# Editing a nanobody against a YlbF family regulator

The target is a YlbF family regulator from a Lachnospiraceae bacterium, possibly just one domain of it: MEQTLDRAVEVLIEQLLLTTEYTTYLKMKEKIEDDEECLNKIRRFRQLSDELQNLTDEQRIREAARIEAECDALCDDPRVLDFMQSEIDFVRLYQGIIGRIITEIDIED

The starting binder is a 125-residue nanobody: DVQLVESGGGLVQPGGSLRLSCAASGRTFALRAIGWFRQAPGKEREFVVAINQFGGTDDAVSLEGRFTISRDNAKNTVYLQINSLRPEDTAVYYCASRFFLLGYDNDEDGDFSYWGQGTLVTVSS

The site is helical. The target's F45, L52, C71, C75, L81, M84 and I88 offer a nonpolar surface, which the binder meets with L31 in CDR1, Q53 and F54 in CDR2, and F99, F100 and L102 in CDR3. Salt bridges join the binder's R32 to the target's E68 and D72, its R27 to D76, and its D111 to R60.

Numbering is sequential along each chain, not by an antibody scheme. All structures and outcomes here are computed, and none comes from an assay. Each mutant is built on and compared with the best design so far, the incumbent.

## 1. F54Y

The binder's F54, in CDR2, rests against the target's I88, V91 and Q95. There is reason to expect that F54Y makes binding stronger, and the mutant becomes the incumbent. Tyrosine keeps the same partners, while the binder's L102 loses L52. The hydroxyl may suit the polar edge near Q95, but no new hydrogen bond appears to support that.

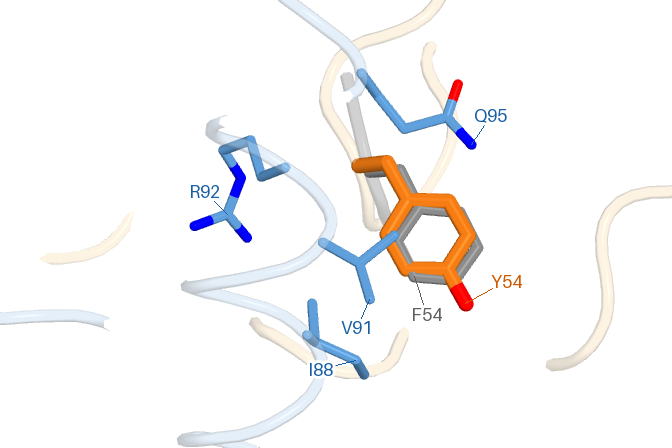
F54Y beside I88, V91, R92 and Q95, with the old side chain gray, the new one orange and target residues blue. Throughout, dashed lines are the polar contacts of just the one model drawn; the description keeps to bonds found in a majority of the models.

## 2. A33S

The binder's A33, in CDR1, has no steady contact with the target. For A33S the predicted outcome is a gain of affinity, and the edit is carried forward. Serine makes no steady contact either, but CDR3 settles differently: F99 gains the target's C75, F100 gains L48, and L102 trades Q53 for L52. The binder's T28 lets go of C75. The benefit is probably indirect, through the positioning of the loops.

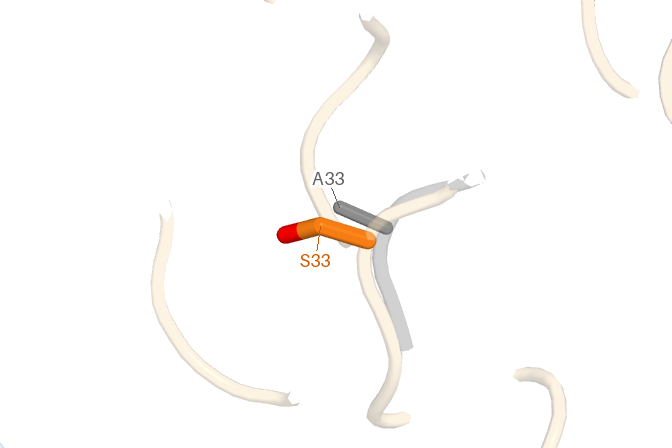
A33S, with no target residue near enough to draw.

## 3. G55D and F99I

The binder's G55, in CDR2, grazes the target's R92. Its F99, in CDR3, lies against F45, C71, D72 and C75, with a backbone hydrogen bond to E68. The double mutant should bind less avidly than the incumbent and is set aside.

D55 forms a salt bridge with R92. I99 keeps F45, C71 and the backbone bond and packs against E68, but loses D72 and C75, while neighbouring F100 loses L48 and L52. Poorer CDR3 packing is a plausible cause, though this mutant cannot separate the edits.

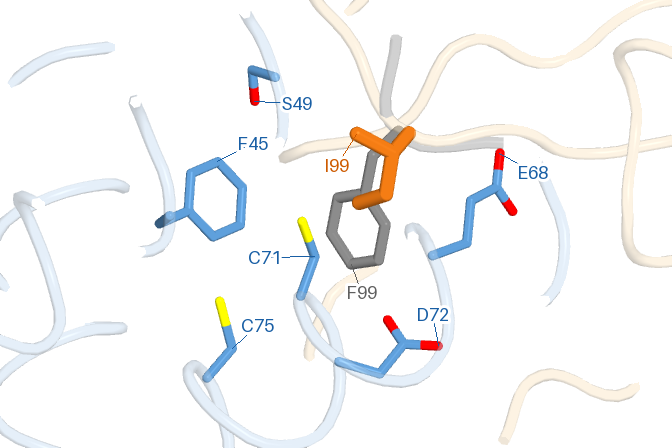
F99I among the target's F45, E68, C71, D72 and C75.

## 4. L31F

The binder's L31, in CDR1, nestles among the target's C75, L81, M84, Q85 and I88. With L31F in place, predicted binding is much weaker, so leucine stays. The ring reaches F45 and gives up Q85, and the binder's Q53, F99 and F100 lose I88, C75 and L48 respectively. New polar contacts from its R27 and T28 do not compensate. The ring probably takes up room that its neighbours need.

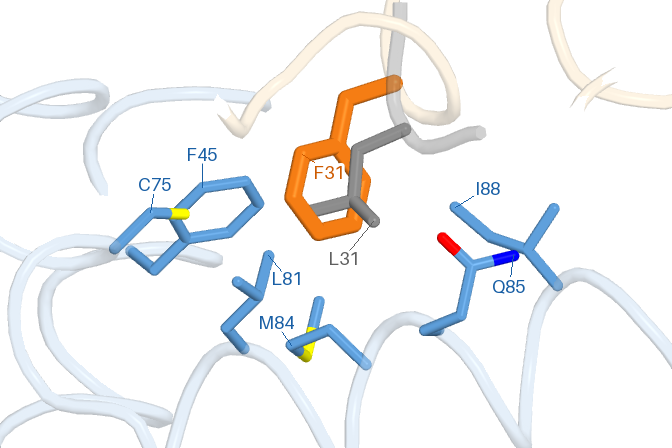
L31F with the target's F45, C75, L81, M84, Q85 and I88.

## 5. G55F

This edit puts a ring on the binder's G55, which only brushes the target's R92. G55F is expected to weaken binding greatly and is dropped. F55 lies against R92 and the other contacts hold, so they do not explain the loss. A bulky nonpolar group may sit badly in this part of CDR2.

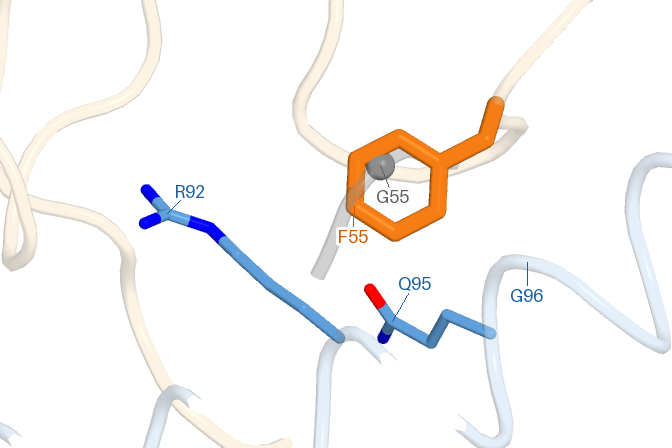
G55F near the target's R92, Q95 and G96, with the old binder laid onto the new pose.

## 6. Y54L and N106G

The binder's Y54 covers the target's I88, V91 and Q95, while N106, in CDR3, is in glancing contact with R60. The prediction for the pair is a large loss of affinity, and neither is kept.

L54 holds V91 and picks up R92 but loses I88 and Q95, and G106 has no steady partner. The binder's F100 comes off F45, L48 and S49, while L101 moves onto F45, S49 and L52. Either the missing ring or a more flexible CDR3 could be responsible.

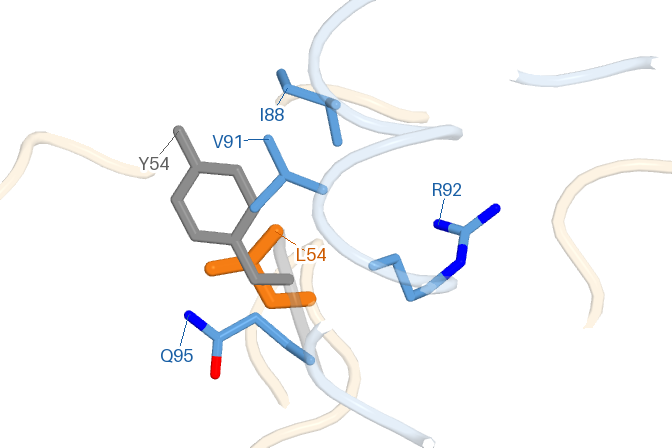
Y54L beside the target's I88, V91, R92 and Q95.

## 7. N106F

The binder's N106 lies just within reach of the target's R60. The N106F mutant should bind less avidly, so the incumbent stands. The ring finds no steady partner. The binder's F99 loses its backbone bond to E68 and F100 loses L48 and L52, although L101, S113 and Y114 gain contacts. Position 106 seems to matter through the shape of the loop.

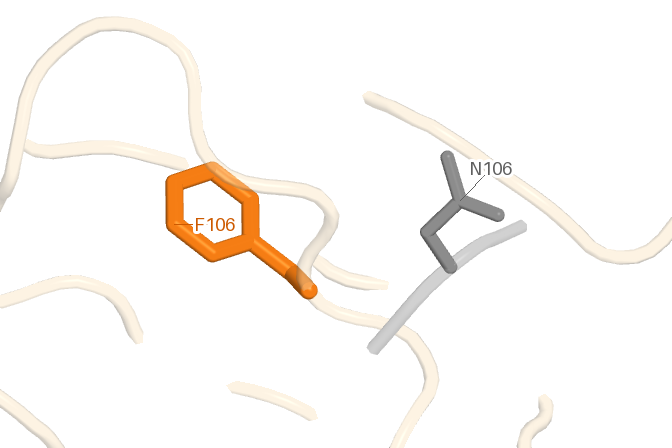
N106F, with the old binder laid onto the new pose and no target residue close enough to show.

## 8. A30F and E108R

The binder's A30, in CDR1, skims the target's Q85, I88 and R92, and E108, in CDR3, has no steady contact. With A30F and E108R in place, modelled binding is far weaker, and both are discarded. The complex cannot be placed reliably, so there are no new contacts to read. Crowding by the ring and disruption by the charge reversal are both possible.

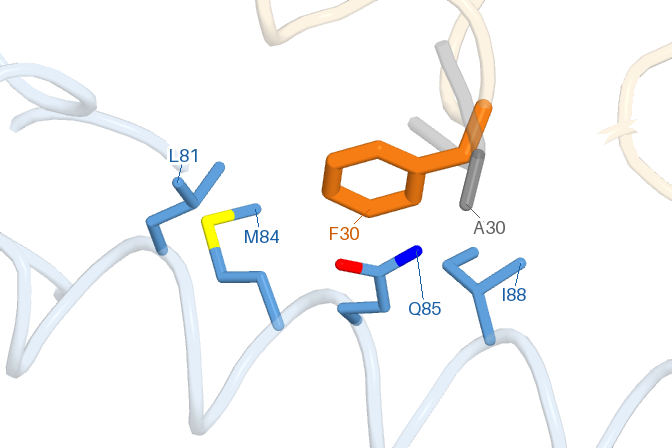
A30F near the target's L81, M84, Q85 and I88.

## 9. F100L and Y114F

Both positions are in the binder's CDR3. F100 sits among the target's F45, L48, S49, L52, I67 and C71, and Y114 hydrogen-bonds to D72. There is reason to expect much weaker binding from this pair, which is not retained.

L100 touches only Q53, and F114, lacking the hydroxyl, loses D72 and merely grazes E68. The binder's L102 also leaves L52 and R60, and F99 leaves C75. The vacated hydrophobic pocket looks the more serious change, but the two edits are confounded here.

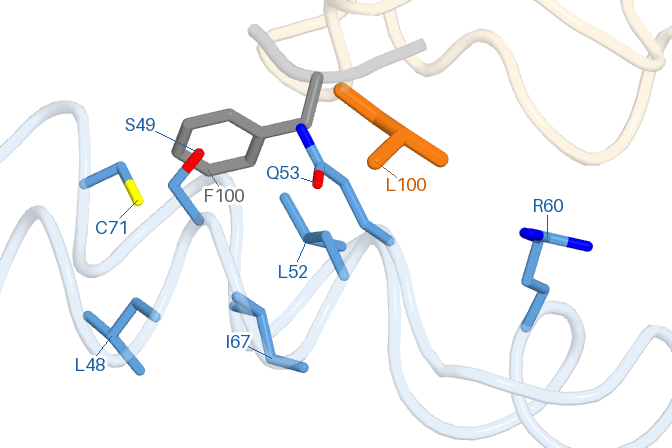
F100L with the target's L48, S49, L52, Q53, I67 and C71.

## 10. F100V

The binder's F100 fills the pocket running from the target's F45 to C71. For F100V the computed outcome is a steep loss of affinity, and phenylalanine stays. Valine makes only marginal contact with Q53, and the binder's L102 again loses L52 and R60. A short, branched side chain apparently cannot reach into the pocket or support the adjoining loop.

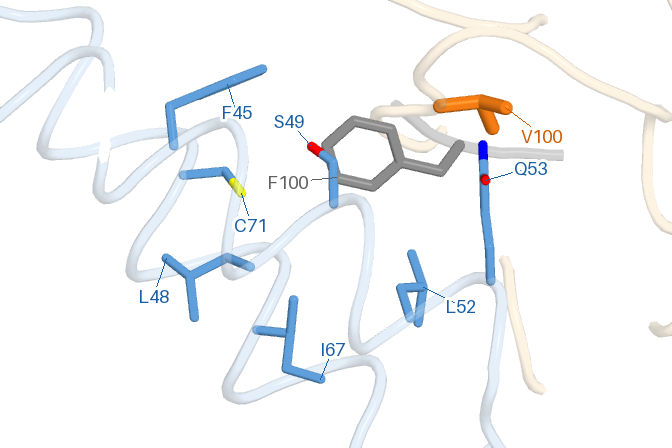
F100V beside the target's F45, L48, S49, L52, Q53, I67 and C71.

## 11. F100L

Here leucine replaces the binder's F100, the ring against the target's F45, L48 and L52, with Y114 left intact. This mutant should bind far less avidly and is passed over. L100 again meets only Q53, and L102 loses the same partners. F100L is therefore enough for a large predicted loss without Y114F. Hydrophobicity alone seems insufficient, and the pocket probably needs the ring's reach and flat shape.

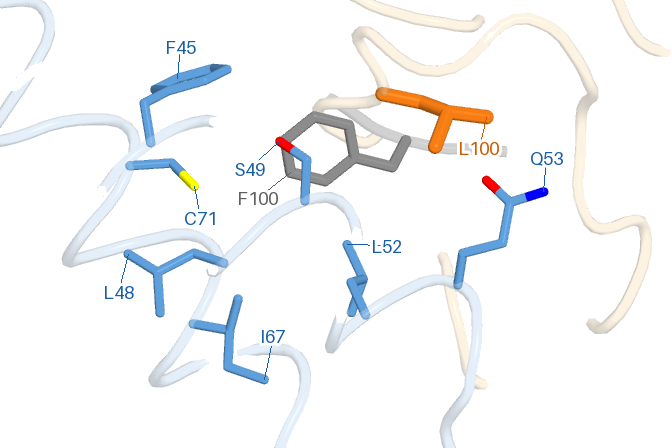
F100L beside the target's F45, L48, S49, L52, Q53, I67 and C71.

## 12. R32Y and R98L

The binder's R32, in CDR1, forms salt bridges with the target's E68 and D72, while R98, in CDR3, lightly touches L52 and E68. With both replaced, predicted binding is much weaker, and the arginines stay. No dependable pose emerges. Removing positive charge opposite an acidic patch is a likely cause, though neither edit is tested alone.

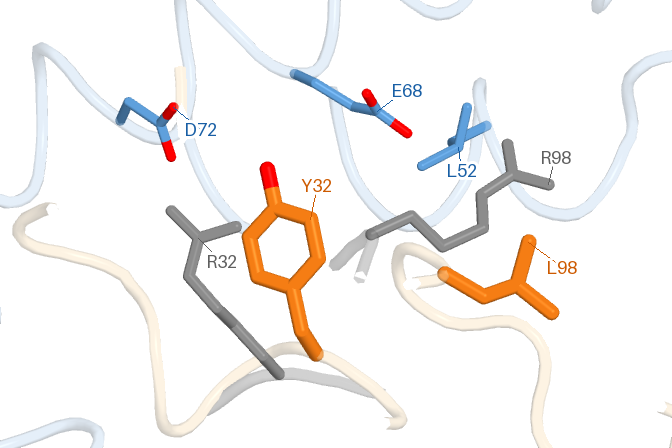
R32Y and R98L with the target's L52, E68 and D72.

## 13. A30K and S113T

The binder's A30 makes only faint contact with the target's Q85, I88 and R92, and S113, in CDR3, leans on E68. Together, A30K and S113T are expected to strengthen binding, and this mutant becomes the incumbent.

K30 lies along Q85 and D89 and forms a salt bridge with D89. T113 keeps E68, and the binder's T28 regains C75. A long, flexible cation suits this acidic rim, so the new bridge is an attractive explanation, but threonine may contribute too.

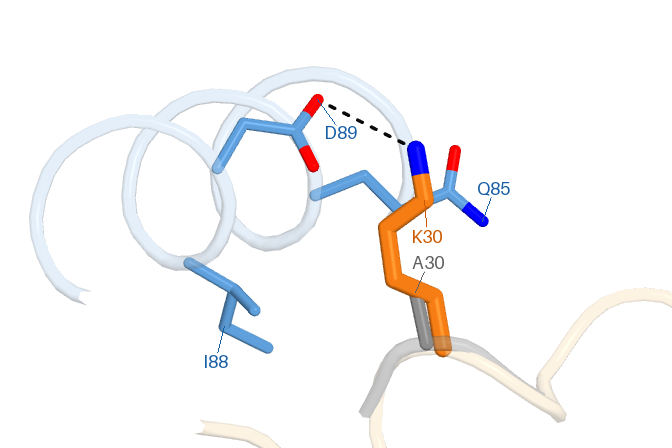
A30K beside the target's Q85, I88 and D89.

## 14. L31F

In the new incumbent, the binder's L31 contacts the target's L81, M84, Q85 and I88. The predicted result of L31F is a large loss of affinity, and it is dropped. The ring gains F45 and C75 and loses Q85, while the binder's Q53 loses I88 and F100 loses L48 and C71. Much the same disturbance on both backgrounds suggests that phenylalanine is too large here.

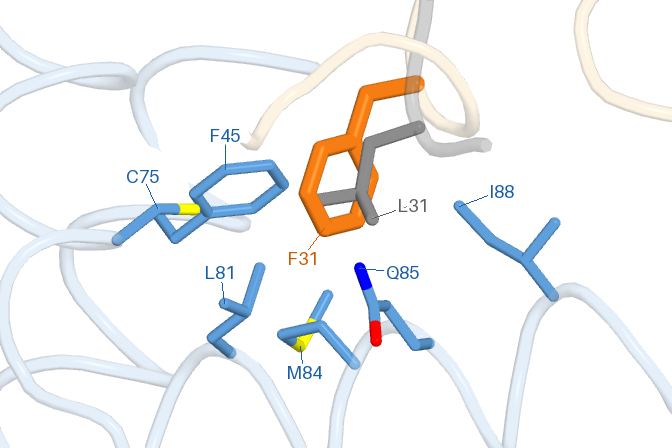
L31F among the target's F45, C75, L81, M84, Q85 and I88.

## 15. Y114N

The binder's Y114 rests on the target's E68 and hydrogen-bonds to D72. The Y114N mutant should bind about as well as the incumbent, which keeps its place. Asparagine loses D72 and hardly reaches E68, but the binder's T113 gains contact with A64 and a hydrogen bond to E68. Either that compensates or the tyrosine contributes little.

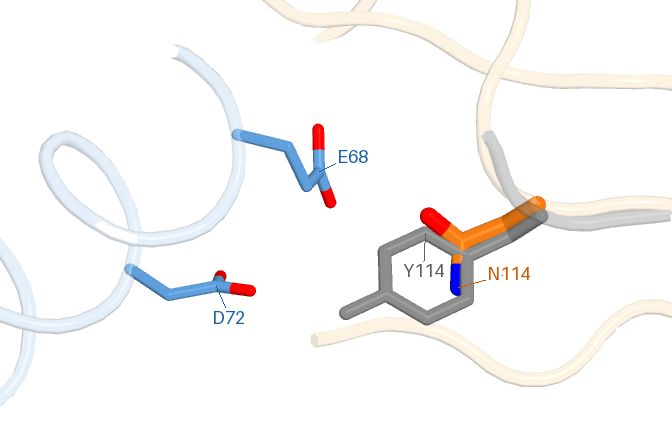
Y114N near the target's E68 and D72.

## 16. G55D

The binder's G55, at the fringe of the target's R92, now changes to aspartate alone. With G55D in place, modelled binding is about the same, and the edit is not adopted. D55 does bridge to R92, but such a pair may only repay the cost of shedding water. Since aspartate is tolerated, the trouble with G55F probably lies in the ring more than in the loss of glycine.

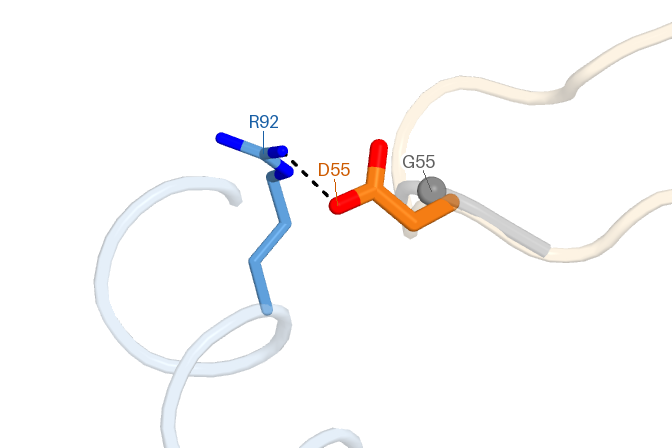
G55D beside the target's R92.

## 17. F99I

The binder's F99 spans the target's F45, E68, C71 and D72. There is reason to expect that F99I alone makes binding far weaker, so the incumbent stands. Isoleucine holds F45 and E68 but loses C71 and D72. CDR1 shifts too, with L31 leaving L81 and Q85 for F45, and K30 no longer packing on D89. The ring probably braces both loops. This also points to F99I as the liability in mutant 3, although the background differs.

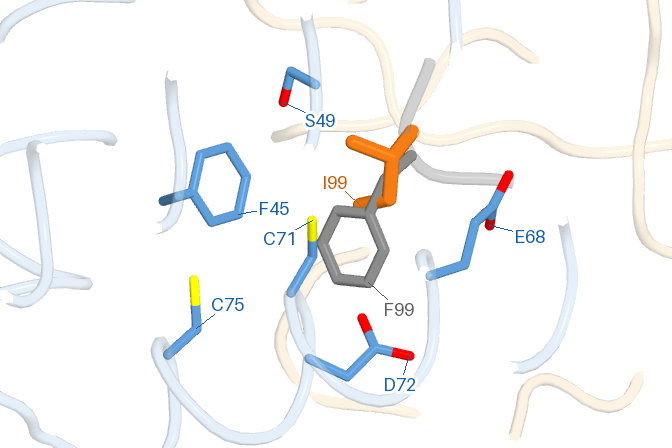
F99I with the target's F45, E68, C71, D72 and C75.

## 18. E108D

The binder's E108 sits near the target's D57, a like charge. For E108D the prediction is essentially no change in affinity, and the edit is left out. The shorter side chain is no longer close to D57 and just brushes I61. Any repulsion at this peripheral position seems to matter little.

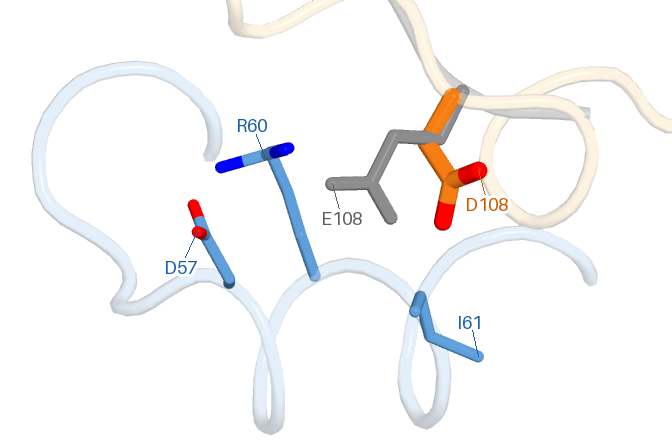
E108D near the target's D57, R60 and I61.

## What the target wants

The best design is mutant 13, carrying A30K, A33S, F54Y and S113T. It is predicted to bind far better than the starting nanobody, with a confidently modelled interface.

Its sequence is: DVQLVESGGGLVQPGGSLRLSCAASGRTFKLRSIGWFRQAPGKEREFVVAINQYGGTDDAVSLEGRFTISRDNAKNTVYLQINSLRPEDTAVYYCASRFFLLGYDNDEDGDFTYWGQGTLVTVSS

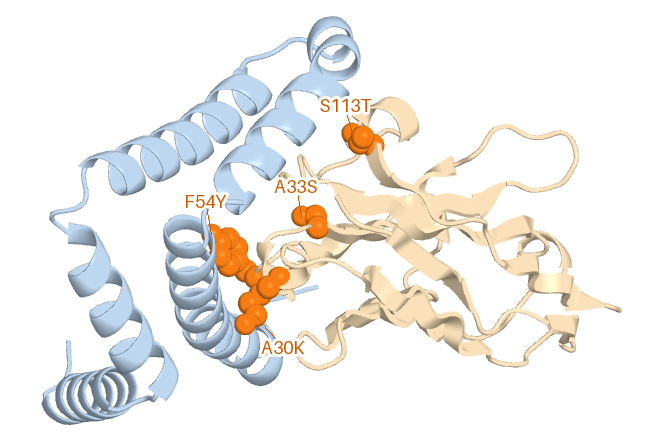
The final complex, with the target pale blue, the binder pale orange and side chains that differ from the start as orange spheres.

The predictions favor a hydrophobic core of closely fitted shapes. The binder needs phenylalanine at 100 for the pocket lined by the target's F45, L48, L52, I67 and C71, and another at 99 beside it. Leucine at 31 suits the target's L81, M84 and I88, and tyrosine at 54 suits I88, V91 and Q95. Serine at 33 appears to help indirectly.

Around that core, the models favor complementary charges: the binder's R32 against E68 and D72, D111 against R60, and K30, together with T113, in a design that bridges to D89. None of these bridges is tested in isolation, and the one added at 55 brings no predicted gain. Binder position 114 tolerates asparagine, and 55 and 108 tolerate aspartate.

The predictions argue against smaller aliphatic side chains at binder positions 99 and 100, against phenylalanine at 31, 55 or 106, and against removing R32 and R98 together.